Binder substitutions against protease synthase and sporulation negative regulatory protein PAI 1

The target was the bacterial protease synthase and sporulation negative regulatory protein PAI 1.

Target sequence: MENFLIKECSLEDIEKIKYISEKTFYETFSNENTKEDMENYLKENFSYGQIESEMKNNGSRFYIVKNNEEVVAYMKLNFDKAQTEIGHNNTLEVQRIYVLQEYKSKHIGKMLMKKATEIGENNNLNYIWLGVWEQNINAIKFYEKQGFEKFDTHIFKLGEDEQTDNLMKLIL

Starting minibinder sequence: MKRRFTQEELLEIADELMEAFSEAQKERFRNFLIDYLEEHSGGGLDFESPEAAEQAIKMMILAMFPRQ

The predicted pose of the binder on its target:
Amino acid sequence: MENFLIKECSLEDIEKIKYISEKTFYETFSNENTKEDMENYLKENFSYGQIESEMKNNGSRFYIVKNNEEVVAYMKLNFDKAQTEIGHNNTLEVQRIYVLQEYKSKHIGKMLMKKATEIGENNNLNYIWLGVWEQNINAIKFYEKQGFEKFDTHIFKLGEDEQTDNLMKLIL
Amino acid sequence: MKRRFTQEELLEIADELMEAFSEAQKERFRNFLIDYLEEHSGGGLDFESPEAAEQAIKMMILAMFPRQ
């Protein structure tokens, strides 16, 4: 029987965060022609040191979703100086929200977003915001159903690759 | 046939890929890559081509700064 519970993470959950971060990242690239060499290099990218550093940042909070004892999703929220862009005073940013492929369509993303909304409301924040690639149509539809609206764009550039992200917000 | 890419070569690839990133992001990734290379192989990695090395560094950057 499925039993989904959200837990705010502390440093003792670092193994769980490492696990879910790696697994959701590999699922994002599972349709790529990724070779064994790439997999070896990527597994160290989620070192305990890096994850610990992010978890020790007082302006960031991690949440996992467990189905009984299995970690199936996670979310990273940023406040104040931990946010990826300036100018968003008294708000929170949903920087990461990832659900294992097997558990998509079980409303876990909605559960996590409801948690983010509750946090924003309980702290009297002005709005929740996020960036999403403009071609990620399914994610954009999901956020629109939660009441988010596009308010800006940001160009993401990695080498010669330029992608436009929509900046979306939910006024609280 | 793979050839060895040095730490300096891999850091240069990262710097070029991350030209548009903030200085804080660049510093975070550079520190990660230096530590990773020193721990694994004395400051280098083997790749089939410069394009393979670039793709590997790009994947590492995306793992640290993932997108929705």
């Amino acid at each position: 029987m499925e039993n989904f519970l959200i837990k705010e993470c502390s440093l003792e959950d670092i193994e769980k965060i490492k696990y879910i971060s790696e697994k959701t990242f590999y699922e994002t690239f599972s349709n790529e022609n990724t070779k064994e060499d790439m997999e070896n290099y990527l597994k160290e990218n989620f070192s305990y040191g890096q994850i610990e550093s992010e978890m020790k940042n007082n302006g960031s909070r991690f949440y996992i979703v467990k189905n009984n004892e299995e970690v199936v999703a996670y979310m990273k929220l940023n406040f104040d100086k931990a946010q990826t862009e300036i100018g968003h005073n008294n708000t929170l940013e949903v920087q990461r929200i990832y659900v294992l492929q097997e558990y998509k369509s079980k409303h876990i993303g909605k559960m996590l977003m409801k948690k983010a909304t509750e946090i924003g409301e309980n702290n009297n924040l002005n709005y929740i915001w996020l960036g999403v690639w403009e071609q990620n149509i399914n994610a954009i539809k999901f956020y629109e159903k939660q009441g988010f609206e596009k308010f800006d764009t940001h160009i993401f550039k990695l080498g010669e690759d330029e992608q436009t992200d929509n900046l979306m917000k939910l006024i609280l | 046939m793979k050839r060895r890419f040095t730490q300096e070569e891999l850091l240069e690839i990262a710097d070029e890929l991350m030209e548009a990133f903030s200085e804080a992001q660049k510093e975070r990734f550079r520190n990660f890559l230096i530590d990773y290379l020193e721990e694994h192989s004395g400051g280098g990695l083997d790749f089939e081509s410069p394009e393979a090395a670039e793709q590997a560094i790009k994947m590492m950057i995306l793992a640290m700064f993932p997108r929705q």

All structures and binding effects described here were computed predictions, not measurements.

1. The binder first received F47L and P66S. Its Phe47 had rested against target Tyr41, and its loop residue Pro66 against target Arg96. The pair made no appreciable difference to predicted binding and was not kept. The binder shifted, its Leu47 finding no lasting partner and its Ser66 only grazing target Gln95 and Phe156. New contacts with target Phe46 and Arg96 may have offset the losses.

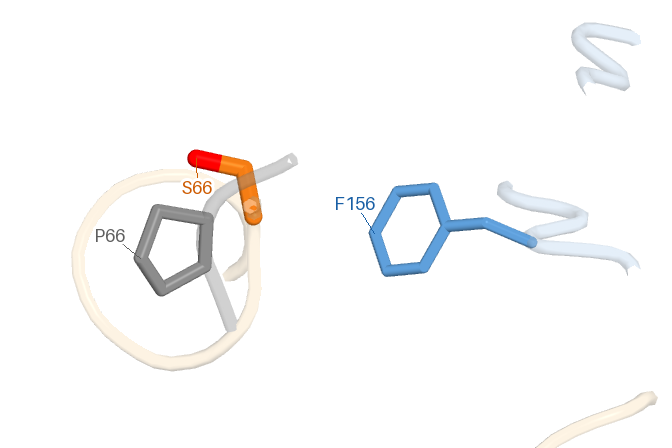
P66S near target Phe156, with the old binder overlaid on the new pose, the old side chain gray, the new one orange and the target blue. Here and below, any dashes link polar atoms that lie close in one sampled model; only those that persist from model to model count as bonds in the text.

2. L45F, I61W, A63F and R67Y introduced four aromatics. Binder Leu45 had touched target Tyr41, binder Ile61 target Leu158, and binder Ala63 target Phe25, Asn45 and Phe46. Binder Arg67 had engaged target Tyr98, Phe156 and Asp165. Against the starting design, the prediction was far worse. No reliable pose emerged, so crowding by the rings was only a possible cause.

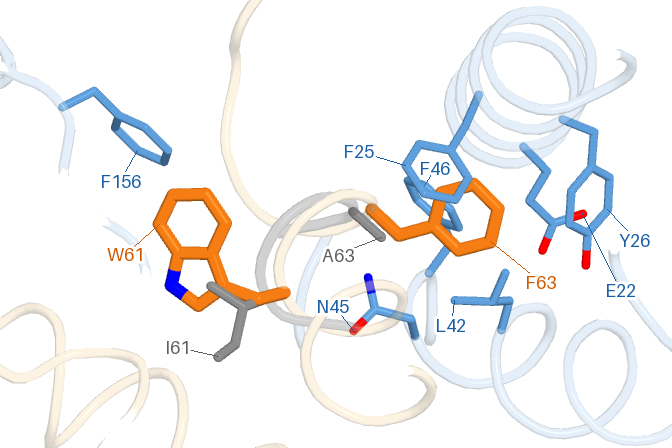
A63F and I61W overlaid on the earlier pose, near target Phe25, Phe46 and Phe156.

3. Y36F, H40N, A52S and K58E came next. Binder Tyr36 and His40 had shared target Glu44, binder Ala52 had no steady partner, and binder Lys58 had paired with target Asp161. The variant was predicted to bind less strongly than the starting design. Binder Glu58 still touched target Leu158, but the salt bridge and the packing on target Glu44 disappeared. The charge reversal plausibly contributed.

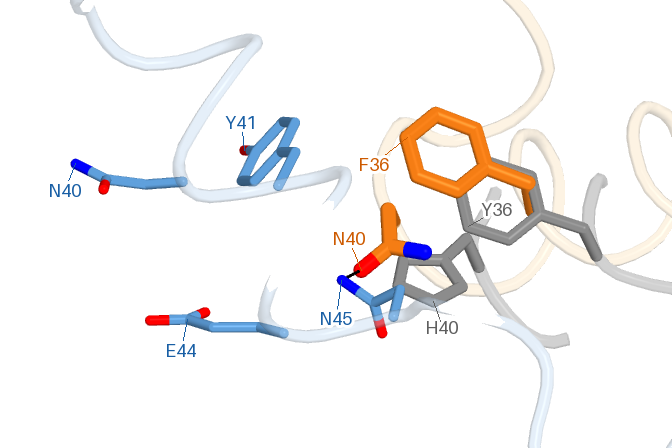
Y36F and H40N beside target Tyr41, Glu44 and Asn45.

4. R28Q and E54R altered two charges. Binder Arg28, in helix 2, had paired with target Glu54 while lying near target Arg96; the binder's own Glu54 had no steady contact. The substitutions helped predicted binding and were carried forward. Binder Gln28 held no contact, binder Arg54 brushed target Gly159 and Glu160, and binder Phe32 and Met60 reached target Phe46. Relief of repulsion between arginines may have helped outweigh the lost salt bridge.

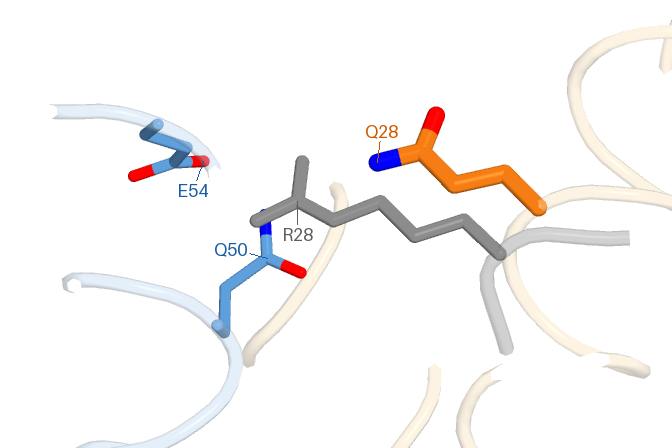
R28Q beside target Gln50 and Glu54.

5. This trial combined R54H, A56I, R67N and Q68I. Binder Arg54 had grazed target Glu160, binder Ala56 had touched target Met38, and binder Arg67 had paired with target Asp165. The binder's terminal Gln68 had hydrogen-bonded to target Gly131, Trp133 and Tyr143. Compared with the best design so far, predicted binding was far worse. The binder could not be placed confidently, perhaps because its tail needed those polar contacts.

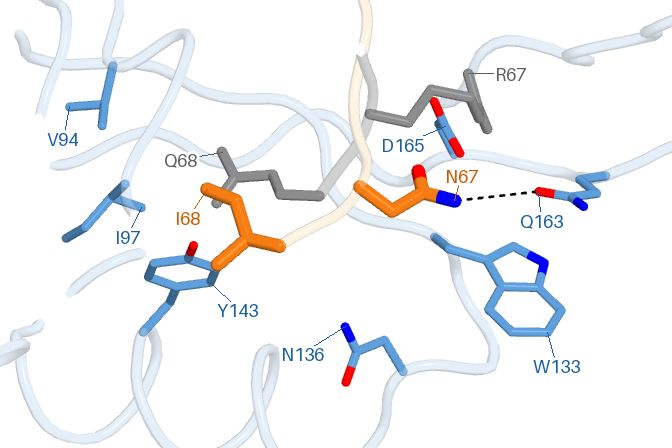
Q68I and R67N near target Trp133, Tyr143 and Asp165.

6. F47Y and M64T each added a hydroxyl. Binder Phe47 by then lacked a steady partner, while binder Met64, in helix 3, lay against target Gln50. This variant was expected to bind more strongly and became the best design so far. Binder Tyr47 hydrogen-bonded to target Glu44, and binder Thr64 bonded to target Gln50 and, through its backbone, target Arg96. Both hydroxyls seemed to suit these polar neighbours, though neither was tested alone.

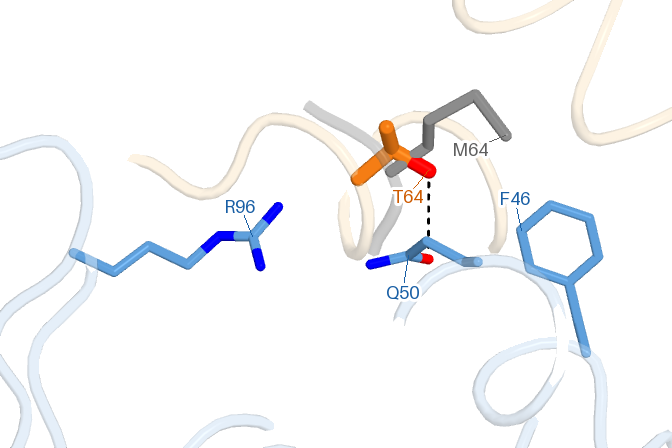
M64T among target Phe46, Gln50 and Arg96.

7. Q25K and T64K introduced two lysines. Binder Gln25 had skimmed target Thr84, and binder Thr64 had bonded to target Gln50. The pair hurt predicted binding and was dropped. Binder Lys25 paired with target Glu85, and binder Lys64 with target Glu54. However, Lys64 gave up target Gln50 and approached the positive target Arg96, which may have cost more than the salt bridges returned.

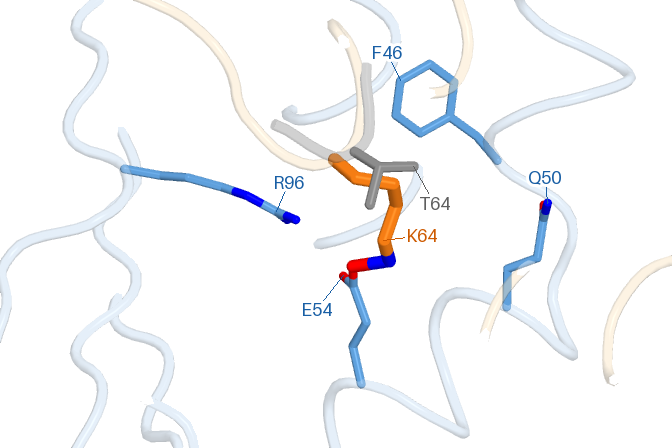
T64K among target Gln50, Glu54 and Arg96.

8. P66I and R67N changed the tail. Binder Pro66 had nestled against target Phe29, Arg96 and Tyr98, and binder Arg67 against target Phe156 and Asp165. Relative to the best design so far, the computed result was far worse. There was no trustworthy pose to inspect; losing proline's rigidity together with arginine's charge may have unsettled the tail.

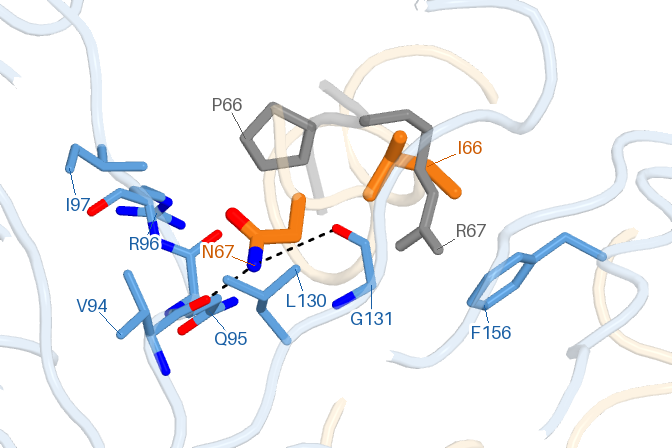
R67N and P66I near target Arg96, Gly131 and Phe156.

9. F21K and F29E exchanged rings for charges. Binder Phe21 had covered target Phe156 and Leu158, and binder Phe29 had met target Phe46. The variant was predicted to bind far less strongly than the best design so far. Its placement was uncertain, but charged groups would probably be costly to bury against these hydrophobic patches.

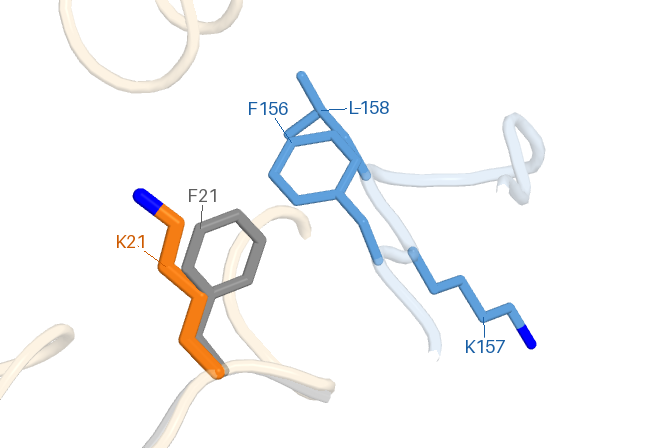
F21K overlaid on the earlier pose, beside target Phe156, Lys157 and Leu158.

10. K58R and R67V replaced the binder residues that had formed salt bridges with target Asp161 and Asp165, respectively. They hurt predicted binding greatly. Binder Arg58 preserved its bridge, whereas binder Val67 retained only the contact with target Phe156. Losing the long, positive side chain at position 67 seemed the likelier cause, although helix 2 also lost contacts.

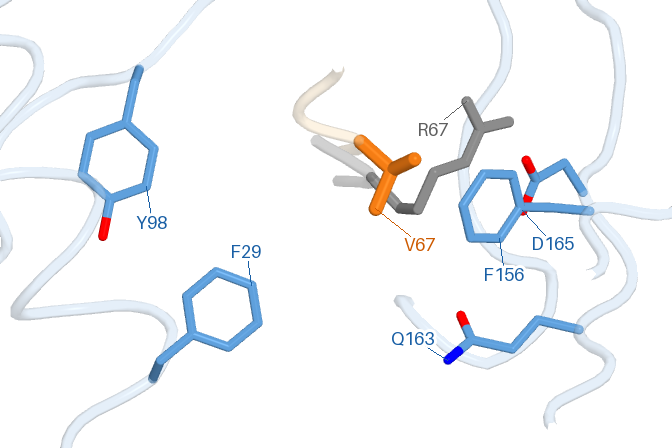
R67V near target Phe156, Gln163 and Asp165.

11. L17Y, F29V, R54P and Q68M were tried together. Binder Leu17, Phe29 and Arg54 had contacted target Gly159, Phe46 and Glu160, respectively, and binder Gln68 had bonded to target Gly131, Trp133 and Tyr143. Set against the best design so far, the prediction was far worse. No dependable pose remained. Proline may have disrupted helix 3, and methionine could not reproduce glutamine's side-chain hydrogen bonds.

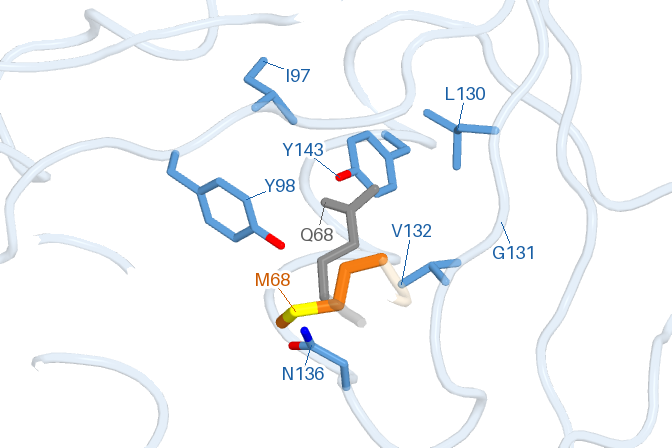
Q68M near target Gly131, Val132 and Tyr143.

12. Q28Y and Q68I replaced two binder glutamines, one grazing target Glu54 and the other bonded to target Gly131, Trp133 and Tyr143. The variant was modelled as binding less strongly than the best design so far. Binder Tyr28 gained a hydrogen bond to target Glu54. Binder Ile68 found new packing and kept the backbone bond to target Trp133 but lost the other two, suggesting that the amide mattered.

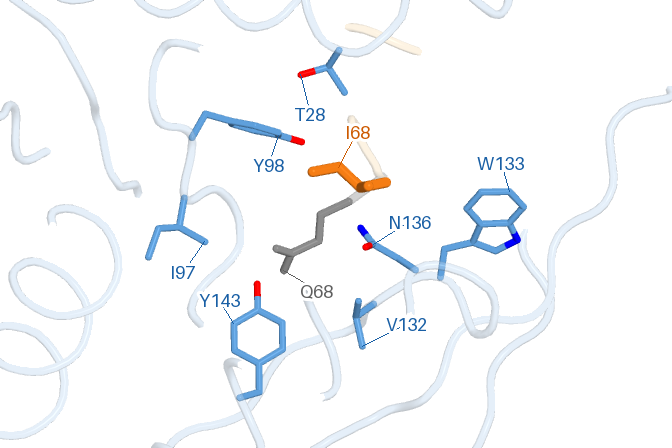
Q68I among target Thr28, Tyr98, Trp133 and Tyr143.

13. Y36R and Y47L replaced two binder tyrosines that had hydrogen-bonded to target Glu44, the first also touching target Phe46. The substitutions hurt predicted binding. Binder Arg36 kept its hydrogen bond but left target Phe46, and binder Leu47 made no lasting contact. This patch appeared to favor tyrosine's combination of ring and hydroxyl.

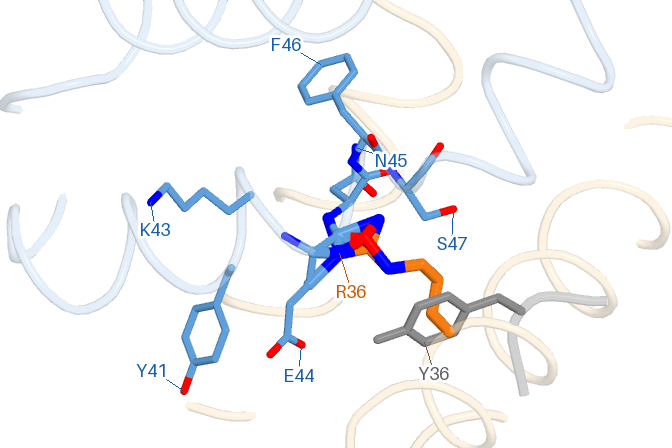
Y36R beside target Glu44, Asn45 and Phe46.

14. Q55K, M59F, T64M and P66R spanned helix 3 and the tail. Binder Gln55 and Thr64 had bonded to target Asp37 and Gln50, respectively. Binder Met59 had lain among target Phe25, Met38 and Tyr41, and binder Pro66 against target Arg96 and Tyr98. Versus the best design so far, predicted binding was worse. Both hydrogen bonds vanished and binder Phe59 left target Met38, probably outweighing a new bond from binder Arg66 to target Tyr98.

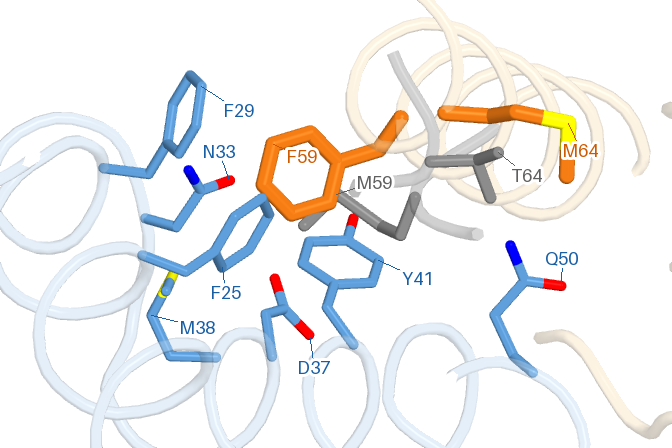
M59F and T64M near target Phe25, Met38, Tyr41 and Gln50.

15. E12A, A24R, Q25K and I61V followed. Binder Glu12 and Ala24 had no steady partners, binder Gln25 had brushed target Thr84, and binder Ile61 had touched target Leu158. The variant was predicted to bind more strongly and became the best design so far. Binder Arg24 bonded to the backbone of target Asp80 and Gln83, binder Lys25 paired with target Glu85, and binder Ser22 and Gln28 bonded to the same loop. Binder Val61 kept its contact, while binder Arg67 lost its bridge to target Asp165. Engaging the loop probably helped, although Q25K had also appeared in the unfavorable trial 7.

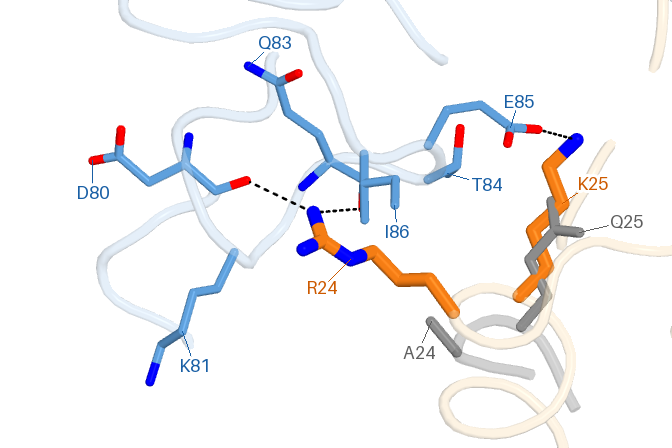
A24R and Q25K beside target Asp80, Gln83, Thr84 and Glu85.

16. F21M, M59F, A63I and Q68R came together. Binder Phe21 had covered target Phe156 through Leu158, binder Met59 and Ala63 had shared target Phe25 and Tyr41, and binder Gln68 had bonded to target Gly131 and Tyr143. The set hurt predicted binding severely. Binder Arg68 paired with target Glu85 and Asp165, but the pose moved and contacts with target Thr84 were lost. Extra bulk on helix 3 may have displaced the binder.

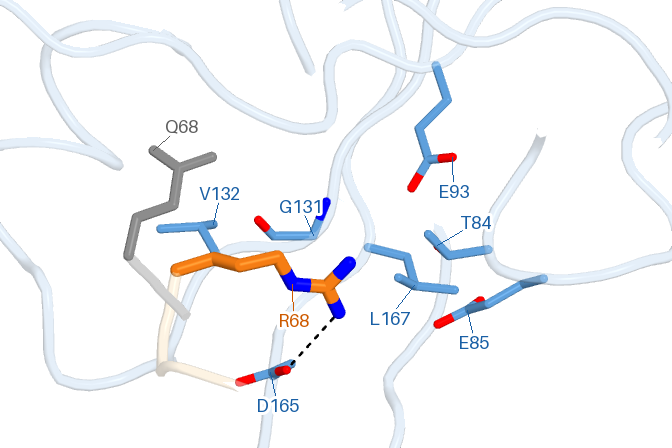
Q68R near target Glu85, Gly131 and Asp165.

17. Y36M, A56L, M60F and A63L altered helices 2 and 3. Binder Tyr36 had bonded to target Glu44, which binder Ala56 grazed, while binder Met60 and Ala63 had shared target Tyr41. Against the best design so far, the prediction was far worse. The pose moved: binder Met36 and Phe60 missed target Phe46, binder Leu63 kept only target Phe25, and contacts with target Gln83 and Thr84 were lost. The leucines may have needed more room than the alanines had left.

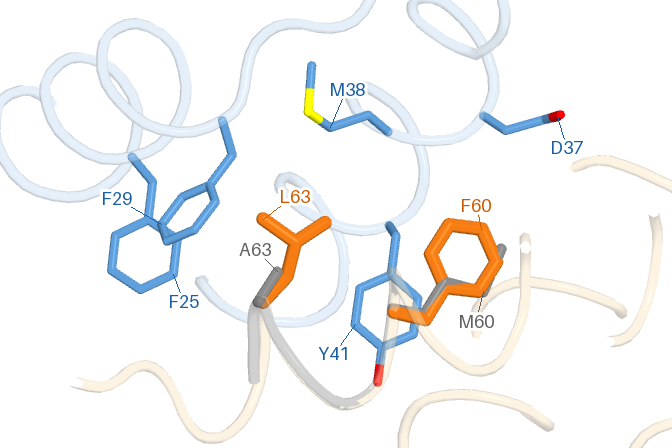
A63L and M60F near target Phe25, Met38 and Tyr41, with the old binder overlaid on the new pose.

The best design overall came from trial 15 and carried E12A, A24R, Q25K, R28Q, F47Y, E54R, I61V and M64T. It was predicted to bind far better than the starting design, with a confidently modelled interface.

Final sequence: MKRRFTQEELLAIADELMEAFSERKKEQFRNFLIDYLEEHSGGGLDYESPEAARQAIKMMVLATFPRQ

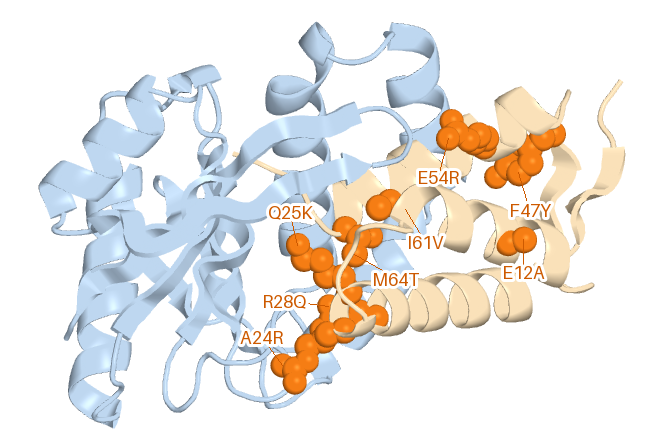
The final complex, with the target pale blue, the binder pale orange and side chains that differ from the start as orange spheres.

The predictions favored a hydrophobic centre with polar contacts around it, though every positional preference was inferred from combined substitutions. The centre comprised binder Phe21 on target Phe156 and Leu158, binder Phe29, Phe32 and Met60 on target Phe46, and the binder's flexible Met59 and small Ala63 on target Phe25 and Tyr41.

Around it, they favored binder tyrosines at 36 and 47 for target Glu44, threonine at 64 for target Gln50, and positive residues at 24 and 25, with glutamine at 28, for the target's Asp80 to Ile86 loop. The binder's tail fared best with Gln68, bonded to target Gly131 and Tyr143, and Arg67, finally paired with target Glu32.

They argued against replacing either of those tail residues, enlarging binder Ala63, putting charges on the hydrophobic patches, or placing positive side chains at binder positions 28 and 64, near target Arg96.